The target is a bacterial SRPBCC domain-containing protein.

Target sequence: MSAAGVETRTVTVEREIAHPAERIWRALTEPHLIAEWLMANDFVPEAGHRFGLKAEWGDLNCEVLEIEPERTLAYRWAGLGLDSVVTWTLTPVAGGTRLTMVQTGFLPEQKLAYHGARAGWPRFLDRLETVLAGLG

Starting nanobody, numbered sequentially along the chain: QVQLQESGGGLVQPGGSLRLSCAASGFTFSSAFMYWVRQAPEKGLEWVSTISADGSYTYYKDSVKGRFTVSRDNAKNTLYLQMNSLKPEDAAQYYCAAATRSDGTISIYRGQGTQVTVSS

Computed backbone of the complex, before any changes:
């Protein structure tokens, strides 16, 4: 049965963070920092590069789709039936940066993955803010 | 059977230099991200530097930028750390670590370490 015409769900998480876009960009793109707040990885900041994320429940297969330094990072986030896209957007605001994460592509039957992402991303972002506070 | 063997540690004066090496075997070195981490007495592990599989991306802890240089020789399966302008706070056990990926599975390995002592 084709999934053509089936609408997908989206998870959006947004934070205004009291750090410059450059510092947040480091945390999103440097493998050692990604490992501190998200997952062990072999990320390369180049469009078209495939990388992995090591989750407790299995490994994710990812591919960089779009990269505009300090502005936009999008990558495919796939594994265990999920085929999604994560898009990060950094927008300058007074006193810092608005960080927006949008994950698209949750099929209606993927309720556990969808609700897991809704609960999990805020916790990842809490760790991200801790990592940012530790950058010297 | 993955092996990471660090060498090149020793005693040096402040301002001096050391070159660390890490000989690797048991995995496809040219496909692995490689790391240097360090641990001073009574402190946790501290990340120092990372280099991508083909060497095109390098990253450094802010306190070592401009003083340390990570490099790799994929033909010799060897990772290097050139440490210049050494300071007392750089004294630590230095470990080589690898993040390898096979069929989408990421595995992390760490060596036994080599001691760097900065006298004064």
């Amino acid at each position: 049965m084709s999934a053509a015409g089936v609408e997908t769900r989206t998870v959006t998480v947004e934070r205004e963070i009291a750090h410059p876009a450059e510092r947040i960009w480091r945390a999103l793109t440097e493998p050692h920092l990604i490992a501190e707040w998200l997952m062990a990885n072999d990320f390369v900041p180049e469009a078209g590069h495939r990388f992995g994320l090591k989750a407790e429940w299995g490994d994710l297969n990812c591919e960089v789709l779009e990269i505009e330094p300090e502005r936009t990072l999008a990558y495919r986030w796939a594994g265990l039936g999920l085929d999604s896209v994560v898009t990060w957007t950094l927008t300058p605001v007074a006193g810092g940066t608005r960080l927006t994460m949008v994950q698209t592509g949750f099929l209606p039957e993927q309720k556990l993955a969808y609700h897991g992402a809704r609960a999990g991303w805020p916790r990842f972002l809490d760790r991200l803010e801790t990592v940012l506070a530790g950058l010297g | 059977q993955v092996q990471l063997q660090e060498s090149g540690g020793g005693l040096v004066q402040p301002g001096g230099s050391l070159r660390l090496s890490c000989a690797a075997s048991g995995f496809t070195f040219s496909s692995a991200f490689m790391y240097w981490v360090r641990q001073a007495p009574e402190k946790g592990l501290e990340w120092v530097s990372t280099i991508s599989a083909d060497g095109s991306y390098t990253y450094y802890k802010d306190s070592v930028k401009g003083r340390f240089t990570v490099s790799r020789d994929n033909a010799k399966n060897t990772l290097y750390l050139q440490m210049n302008s050494l300071k007392p706070e750089d004294a630590a056990q230095y470990y080589c670590a690898a993040a390898t990926r096979s069929d989408g599975t990421i595995s992390i390995y760490r060596g036994q370490g080599t001691q760097v002592t900065v006298s004064s």

All structures and mutation effects here are computed predictions, not measurements.

## Design 1: F33M

The binder's Phe33, in CDR1, rests against the target's Pro31, Asp42, Phe43 and Val44. What happens when it becomes methionine?

Predicted affinity is much higher, and F33M becomes the running best. Met33 keeps only the Pro31 and Asp42 contacts, and binder Tyr57 stops packing against target Glu46. The contacts alone do not explain the gain, but a flexible chain may fit here better than a rigid ring.

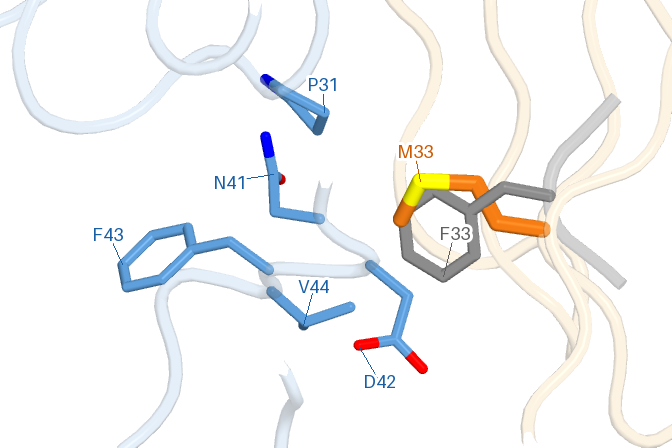
F33M, with the old side chain in gray, the new one in orange, and target residues including Pro31, Asp42 and Val44 in blue. Dashes in these pictures mark polar contacts in a single prediction; only those that persist from model to model count as bonds in the text.

## Design 2: R101I

In the binder's CDR3, Arg101 forms a salt bridge with target Asp42, lies against Phe51 and hydrogen-bonds to the Arg50 backbone. How does isoleucine fare in its place?

The modelled interface deteriorates sharply, and the binder has no reliable placement. Isoleucine can supply neither the charge nor the side-chain hydrogen bond, which probably accounts for the loss.

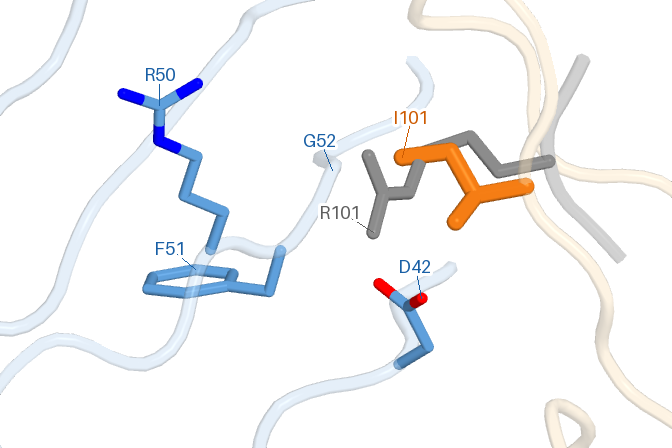
R101I beside target Asp42, Arg50 and Phe51.

## Design 3: R101K/T105E

Binder Arg101 engages the target's Asp42, Arg50 and Phe51, while binder Thr105, also in CDR3, touches and hydrogen-bonds to target Asp59. What follows from lysine at 101 and glutamate at 105?

Predicted affinity is far lower. Lys101 retains just the Asp42 salt bridge. Glu105 pairs with target Lys54 but sits against the similarly charged Asp59. Lost arginine contacts and charge repulsion could both contribute.

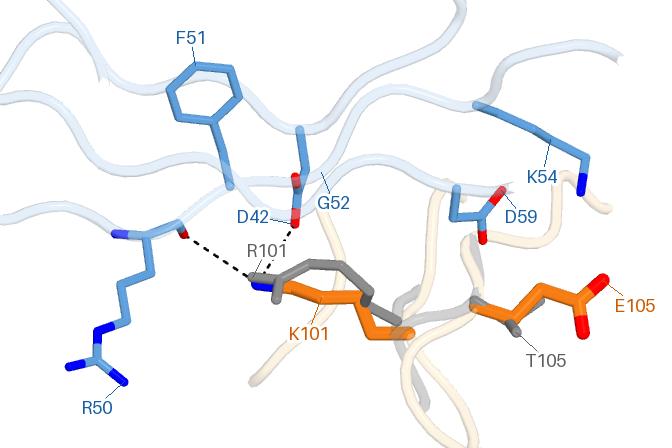
R101K/T105E with target Asp42, Phe51, Lys54 and Asp59.

## Design 4: M33Y

The binder's Met33 contacts target Pro31 and Asp42. What does tyrosine do here?

This mutation is predicted to be strongly deleterious, and no dependable binding arrangement emerges. A bulky, rigid ring may be harder to accommodate than methionine.

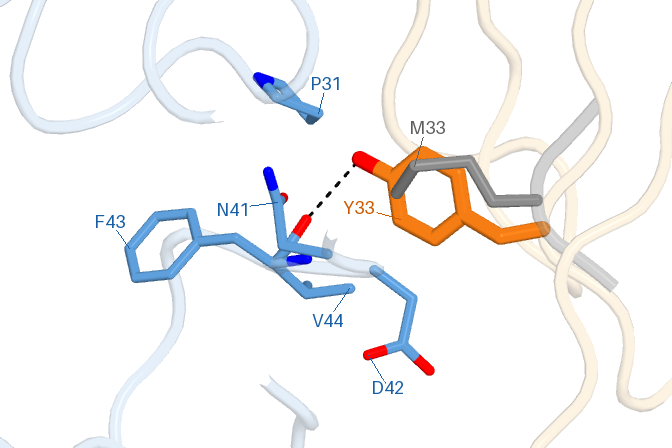
M33Y near target Pro31, Asp42 and Phe43.

## Design 5: M33H

Histidine offers a smaller, polar ring. How does it compare with binder Met33 against the target's Pro31 and Asp42?

Predicted affinity is much lower. His33 keeps both contacts and hydrogen-bonds to the target backbone at Asp42 and Phe43, while binder Tyr35 gains contact with target His32. The new bonds may not repay the cost of taking a polar ring out of water.

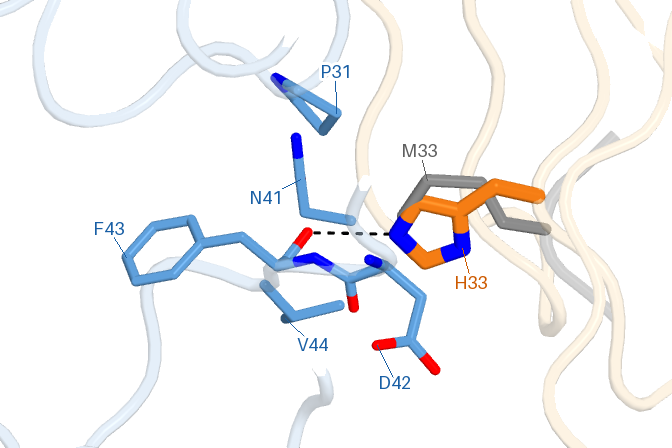
M33H alongside target Pro31, Asp42 and Phe43.

## Design 6: Y57N/G104N

Binder Tyr57, in CDR2, lies against target Val44 and Pro45, and binder Gly104, in CDR3, grazes target Asp59 and Asn61. What if both become asparagine?

The modelled interface deteriorates greatly, leaving the binder's position uncertain. Asparagine may cover the nonpolar target side chains less well than tyrosine, or position 104 may need glycine's flexibility. The two effects cannot be separated.

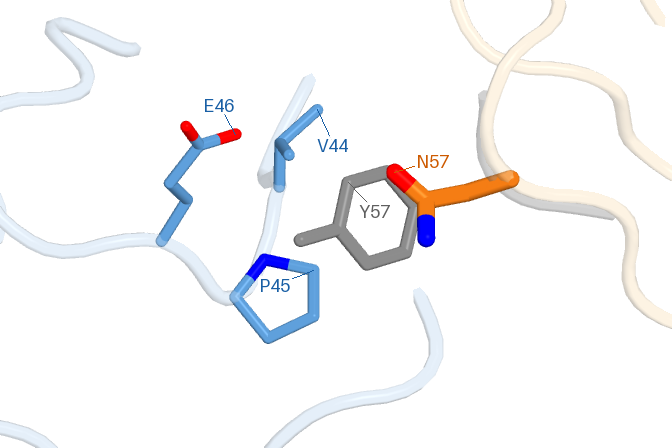
Y57N, overlaid on the earlier pose, with target Val44, Pro45 and Glu46.

## Design 7: Y59S

Tyr59, in the binder's CDR2, leans on target Glu30 and Pro31. What is the effect of serine, which also carries a hydroxyl?

The change is predicted to be highly deleterious. Ser59 makes no lasting target contact, suggesting that the ring's reach and surface are what matter. Binder Lys65 is no longer near the like-charged target Arg26, but any relief is insufficient.

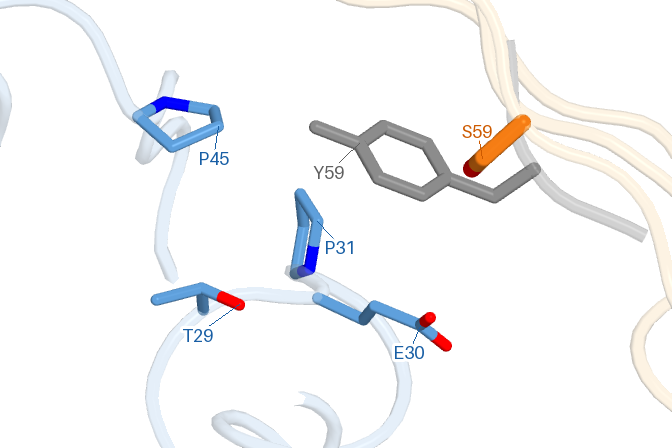
Y59S with target Glu30 and Pro31.

## Design 8: Y57H/Y59V

The binder's Tyr57 covers target Val44 and Pro45, and its Tyr59 covers target Glu30 and Pro31. How do histidine and valine, respectively, perform?

Predicted affinity drops steeply, with no trustworthy docking arrangement. Tyrosine rings often pack well against proline, and the smaller replacements plausibly give up that fit.

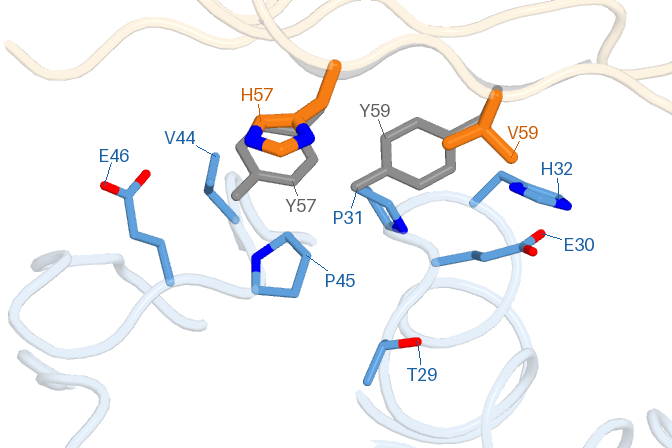
Y57H/Y59V, overlaid on the earlier pose, with target Glu30, Pro31, Val44 and Pro45.

## Design 9: A99P

Ala99, in the binder's CDR3, only brushes target Asn41. What does proline bring?

The modelled interface deteriorates severely, and the binder cannot be placed with confidence. Proline restricts the backbone and removes its amide hydrogen, so it may distort the loop.

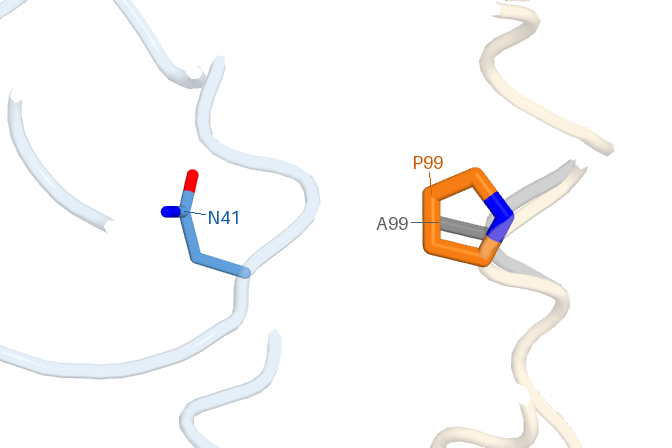
A99P beside target Asn41.

## Design 10: Y57R

Binder Tyr57 contacts the target's Val44 and Pro45, next to the acidic Glu46. How does a positively charged arginine fare?

Predicted affinity is far lower, and no reliable complex emerges. Any attraction to Glu46 seems unable to replace the packing of an aromatic ring against this loop.

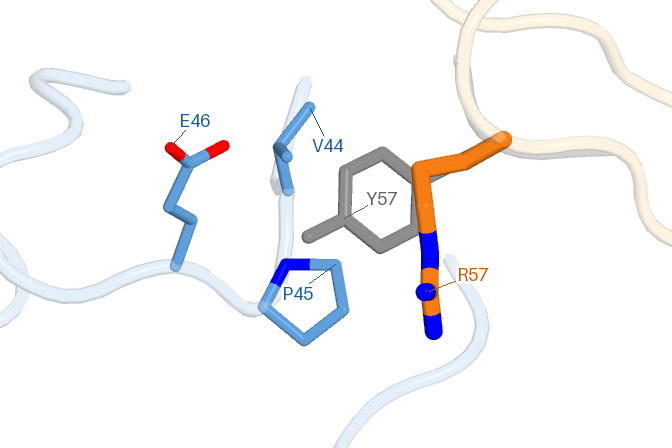
Y57R, overlaid on the earlier pose, with target Val44, Pro45 and Glu46.

## Design 11: G104H/I106K

Binder Gly104 skims target Asp59 and Asn61. Nearby in CDR3, Ile106 lies along the target strand from Gly52 to Lys54, with a backbone hydrogen bond to Lys54. What happens with histidine at 104 and lysine at 106?

The pair is predicted to be strongly deleterious. The binder adopts a different pose, in which His104 has no stable contact and Lys106 just reaches target Arg127. Replacing a hydrophobic side chain with a charged one may undo the strand contact, though histidine could also contribute.

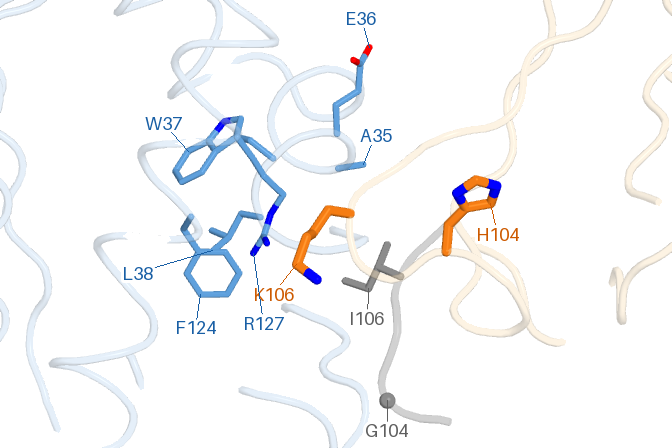
G104H/I106K, with the old binder overlaid on the new pose, near target Trp37, Leu38 and Arg127.

## Design 12: Y59K/I106V

Binder Tyr59 meets target Glu30 and Pro31, while binder Ile106 meets target Gly52, Leu53 and Lys54. What comes of lysine at 59 and valine at 106?

Predicted affinity is much lower. Lys59 gains a salt bridge to Glu30 but loses Pro31, and binder Lys65 is no longer close to target Arg26. Val106 touches target Asn41 and Gly52, giving up Leu53 and Lys54, backbone bond included. These losses probably outweigh the better charge pairing.

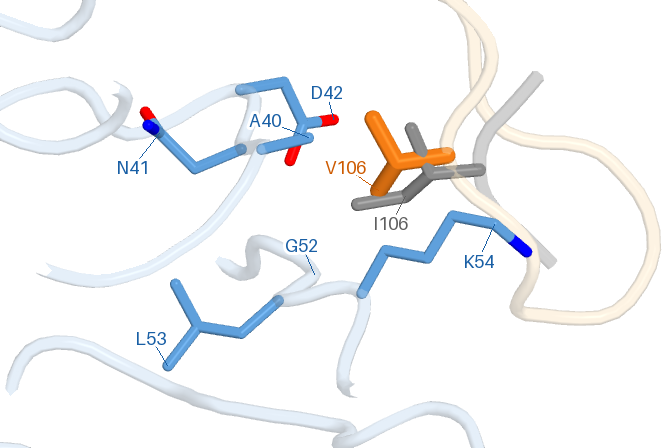
I106V with target Asn41, Gly52, Leu53 and Lys54.

## Design 13: M33G/Y59L

The binder's Met33 and Tyr59 share target Pro31 and also touch Asp42 and Glu30, respectively. What if they become glycine and leucine?

The modelled interface deteriorates markedly, with no well-defined pose. Removing one side chain and shrinking the other may leave Pro31 poorly covered.

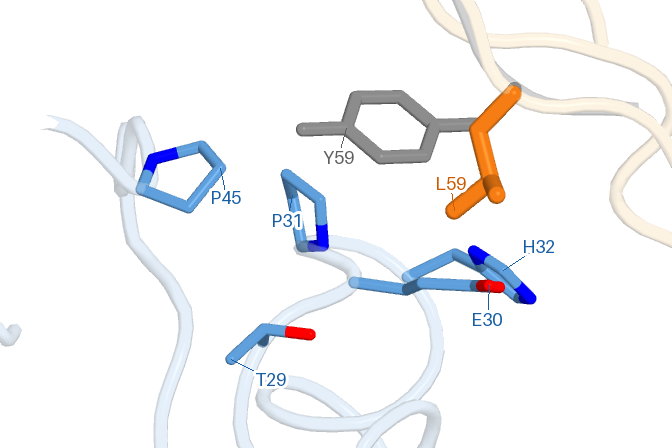
Y59L, overlaid on the earlier pose, with target Glu30, Pro31 and His32.

## Design 14: M33W/R101Y

Binder Met33 touches target Pro31 and Asp42, and binder Arg101 engages target Asp42, Arg50 and Phe51. How do tryptophan at 33 and tyrosine at 101 compare?

Together they are predicted to be highly deleterious, and the binder's placement is unresolved. Crowding at 33 and loss of the salt bridge at 101 are both plausible causes.

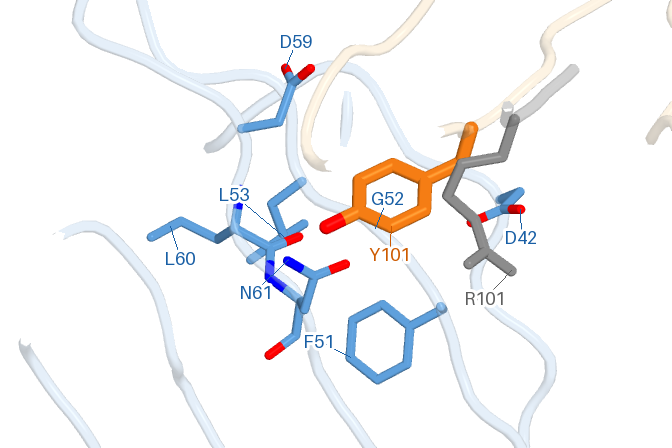
R101Y, overlaid on the earlier pose, with target Asp42, Phe51 and Gly52.

## Design 15: Y57R/G104F

Binder Tyr57 rests on target Val44 and Pro45, while binder Gly104 has only slight contact with target Asp59 and Asn61. What results from arginine at 57 with phenylalanine at 104?

Predicted affinity falls far below that of the running best, and no convincing pose appears. Y57R does this alone, so the effect of phenylalanine remains unknown.

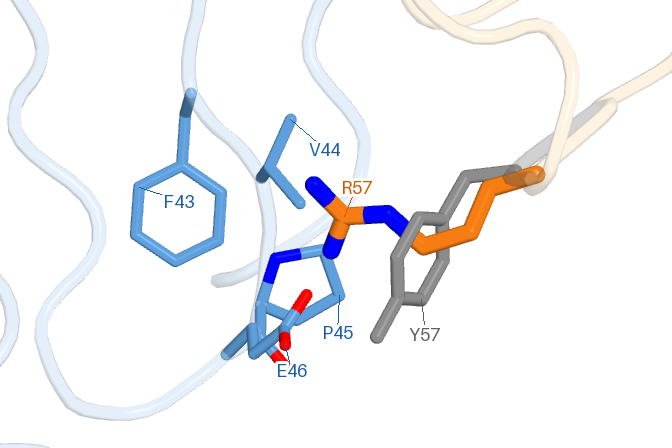
Y57R, overlaid on the earlier pose, with target Phe43 through Glu46.

## Design 16: I106N

Binder Ile106 sits along target Gly52, Leu53 and Lys54. What does asparagine, similar in size but polar, do there?

The modelled interface deteriorates sharply. The binder docks differently, with Asn106 contacting target Leu38 and Met39 and hydrogen-bonding to the Leu38 backbone. This suggests that isoleucine's hydrophobic packing helps hold CDR3 against the strand.

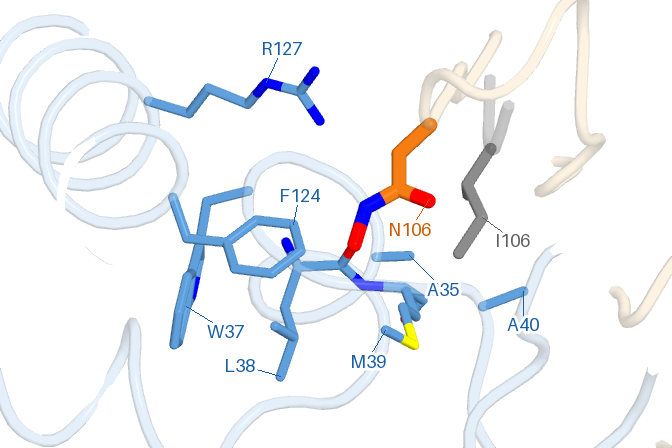
I106N, with the old binder overlaid on the new pose, near target Leu38 and Met39.

## Design 17: A99L/T105S

Binder Ala99 lightly contacts target Asn41, and binder Thr105 touches and hydrogen-bonds to target Asp59. What follows from leucine at 99 and serine at 105?

The modelled interface improves greatly, and both mutations join F33M in the running best. Leu99 nestles against target Ala40, Asn41 and Asp42, while Ser105 only grazes Asp59. Binder Tyr57 regains packing with target Glu46, and binder Ile106 adds packing with Asp59. Leucine probably fills space that alanine leaves empty, although neither mutation is tested alone.

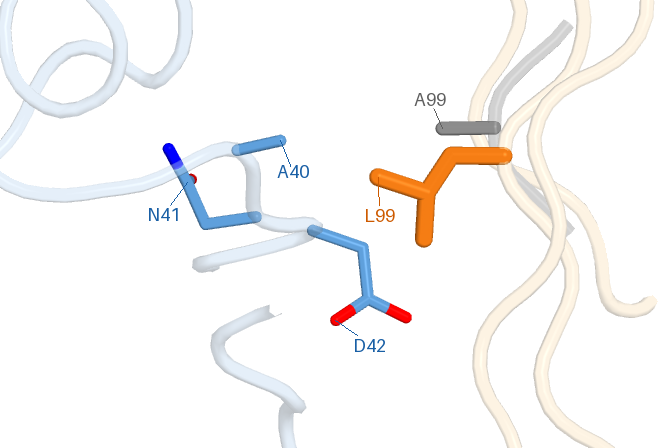
A99L with target Ala40, Asn41 and Asp42.

## Design 18: M33Y/I106L

Binder Met33 touches target Pro31 and Asp42. Binder Ile106 contacts target Gly52, Leu53, Lys54 and Asp59, with backbone hydrogen bonds to the latter two. What happens with tyrosine at 33 and leucine at 106?

Predicted affinity is much lower. Tyr33 adds contact with target Val44 and a hydrogen bond to the Phe43 backbone, while Leu106 keeps the backbone bonds but loses packing against Asp59. Binder Arg101 loses its packing with target Asp42 and Phe51 and its bond to Arg50. Since M33Y alone is also predicted to be deleterious, the ring may be disturbing the fit around Asp42, though leucine could share responsibility.

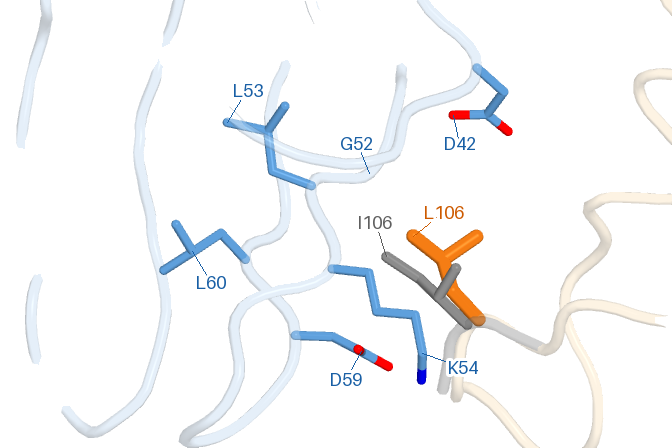
I106L with target Gly52, Leu53, Lys54 and Asp59.

## What this target wants

The best design overall is Design 17, carrying F33M/A99L/T105S, with a confidently modelled interface and far higher predicted affinity than the start.

Final sequence: QVQLQESGGGLVQPGGSLRLSCAASGFTFSSAMMYWVRQAPEKGLEWVSTISADGSYTYYKDSVKGRFTVSRDNAKNTLYLQMNSLKPEDAAQYYCAALTRSDGSISIYRGQGTQVTVSS

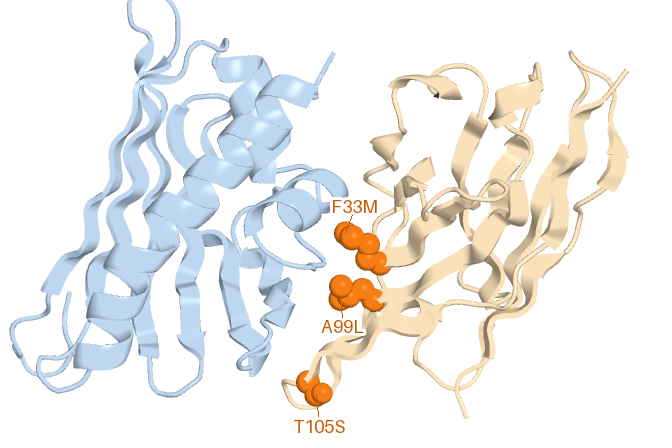
The final complex, with the target in pale blue, the binder in pale orange and the changed side chains as orange spheres.

Around the target's Asp42, the predictions favor a flexible, nonpolar methionine at binder position 33 and an arginine at 101, which combines charge, packing and hydrogen bonding. They also favor leucine at 99, tested only alongside serine at 105.

On either side, they favor tyrosines at binder positions 57 and 59 against the target's Pro45 and Pro31, and isoleucine at 106 along the target strand from Gly52 to Lys54. In the binder's framework, Trp47 contacts target His32 and Asp62 forms a salt bridge with target Arg26, though neither is tested by mutation.

The predictions disfavor rings at 33, proline at 99, polar side chains at 106, and replacing Arg101 or either of these tyrosines. Changes to binder Gly104 appear only in deleterious pairs, so its role is uncertain. In these models, a new hydrogen bond or salt bridge does not make up for the loss of well-fitted packing.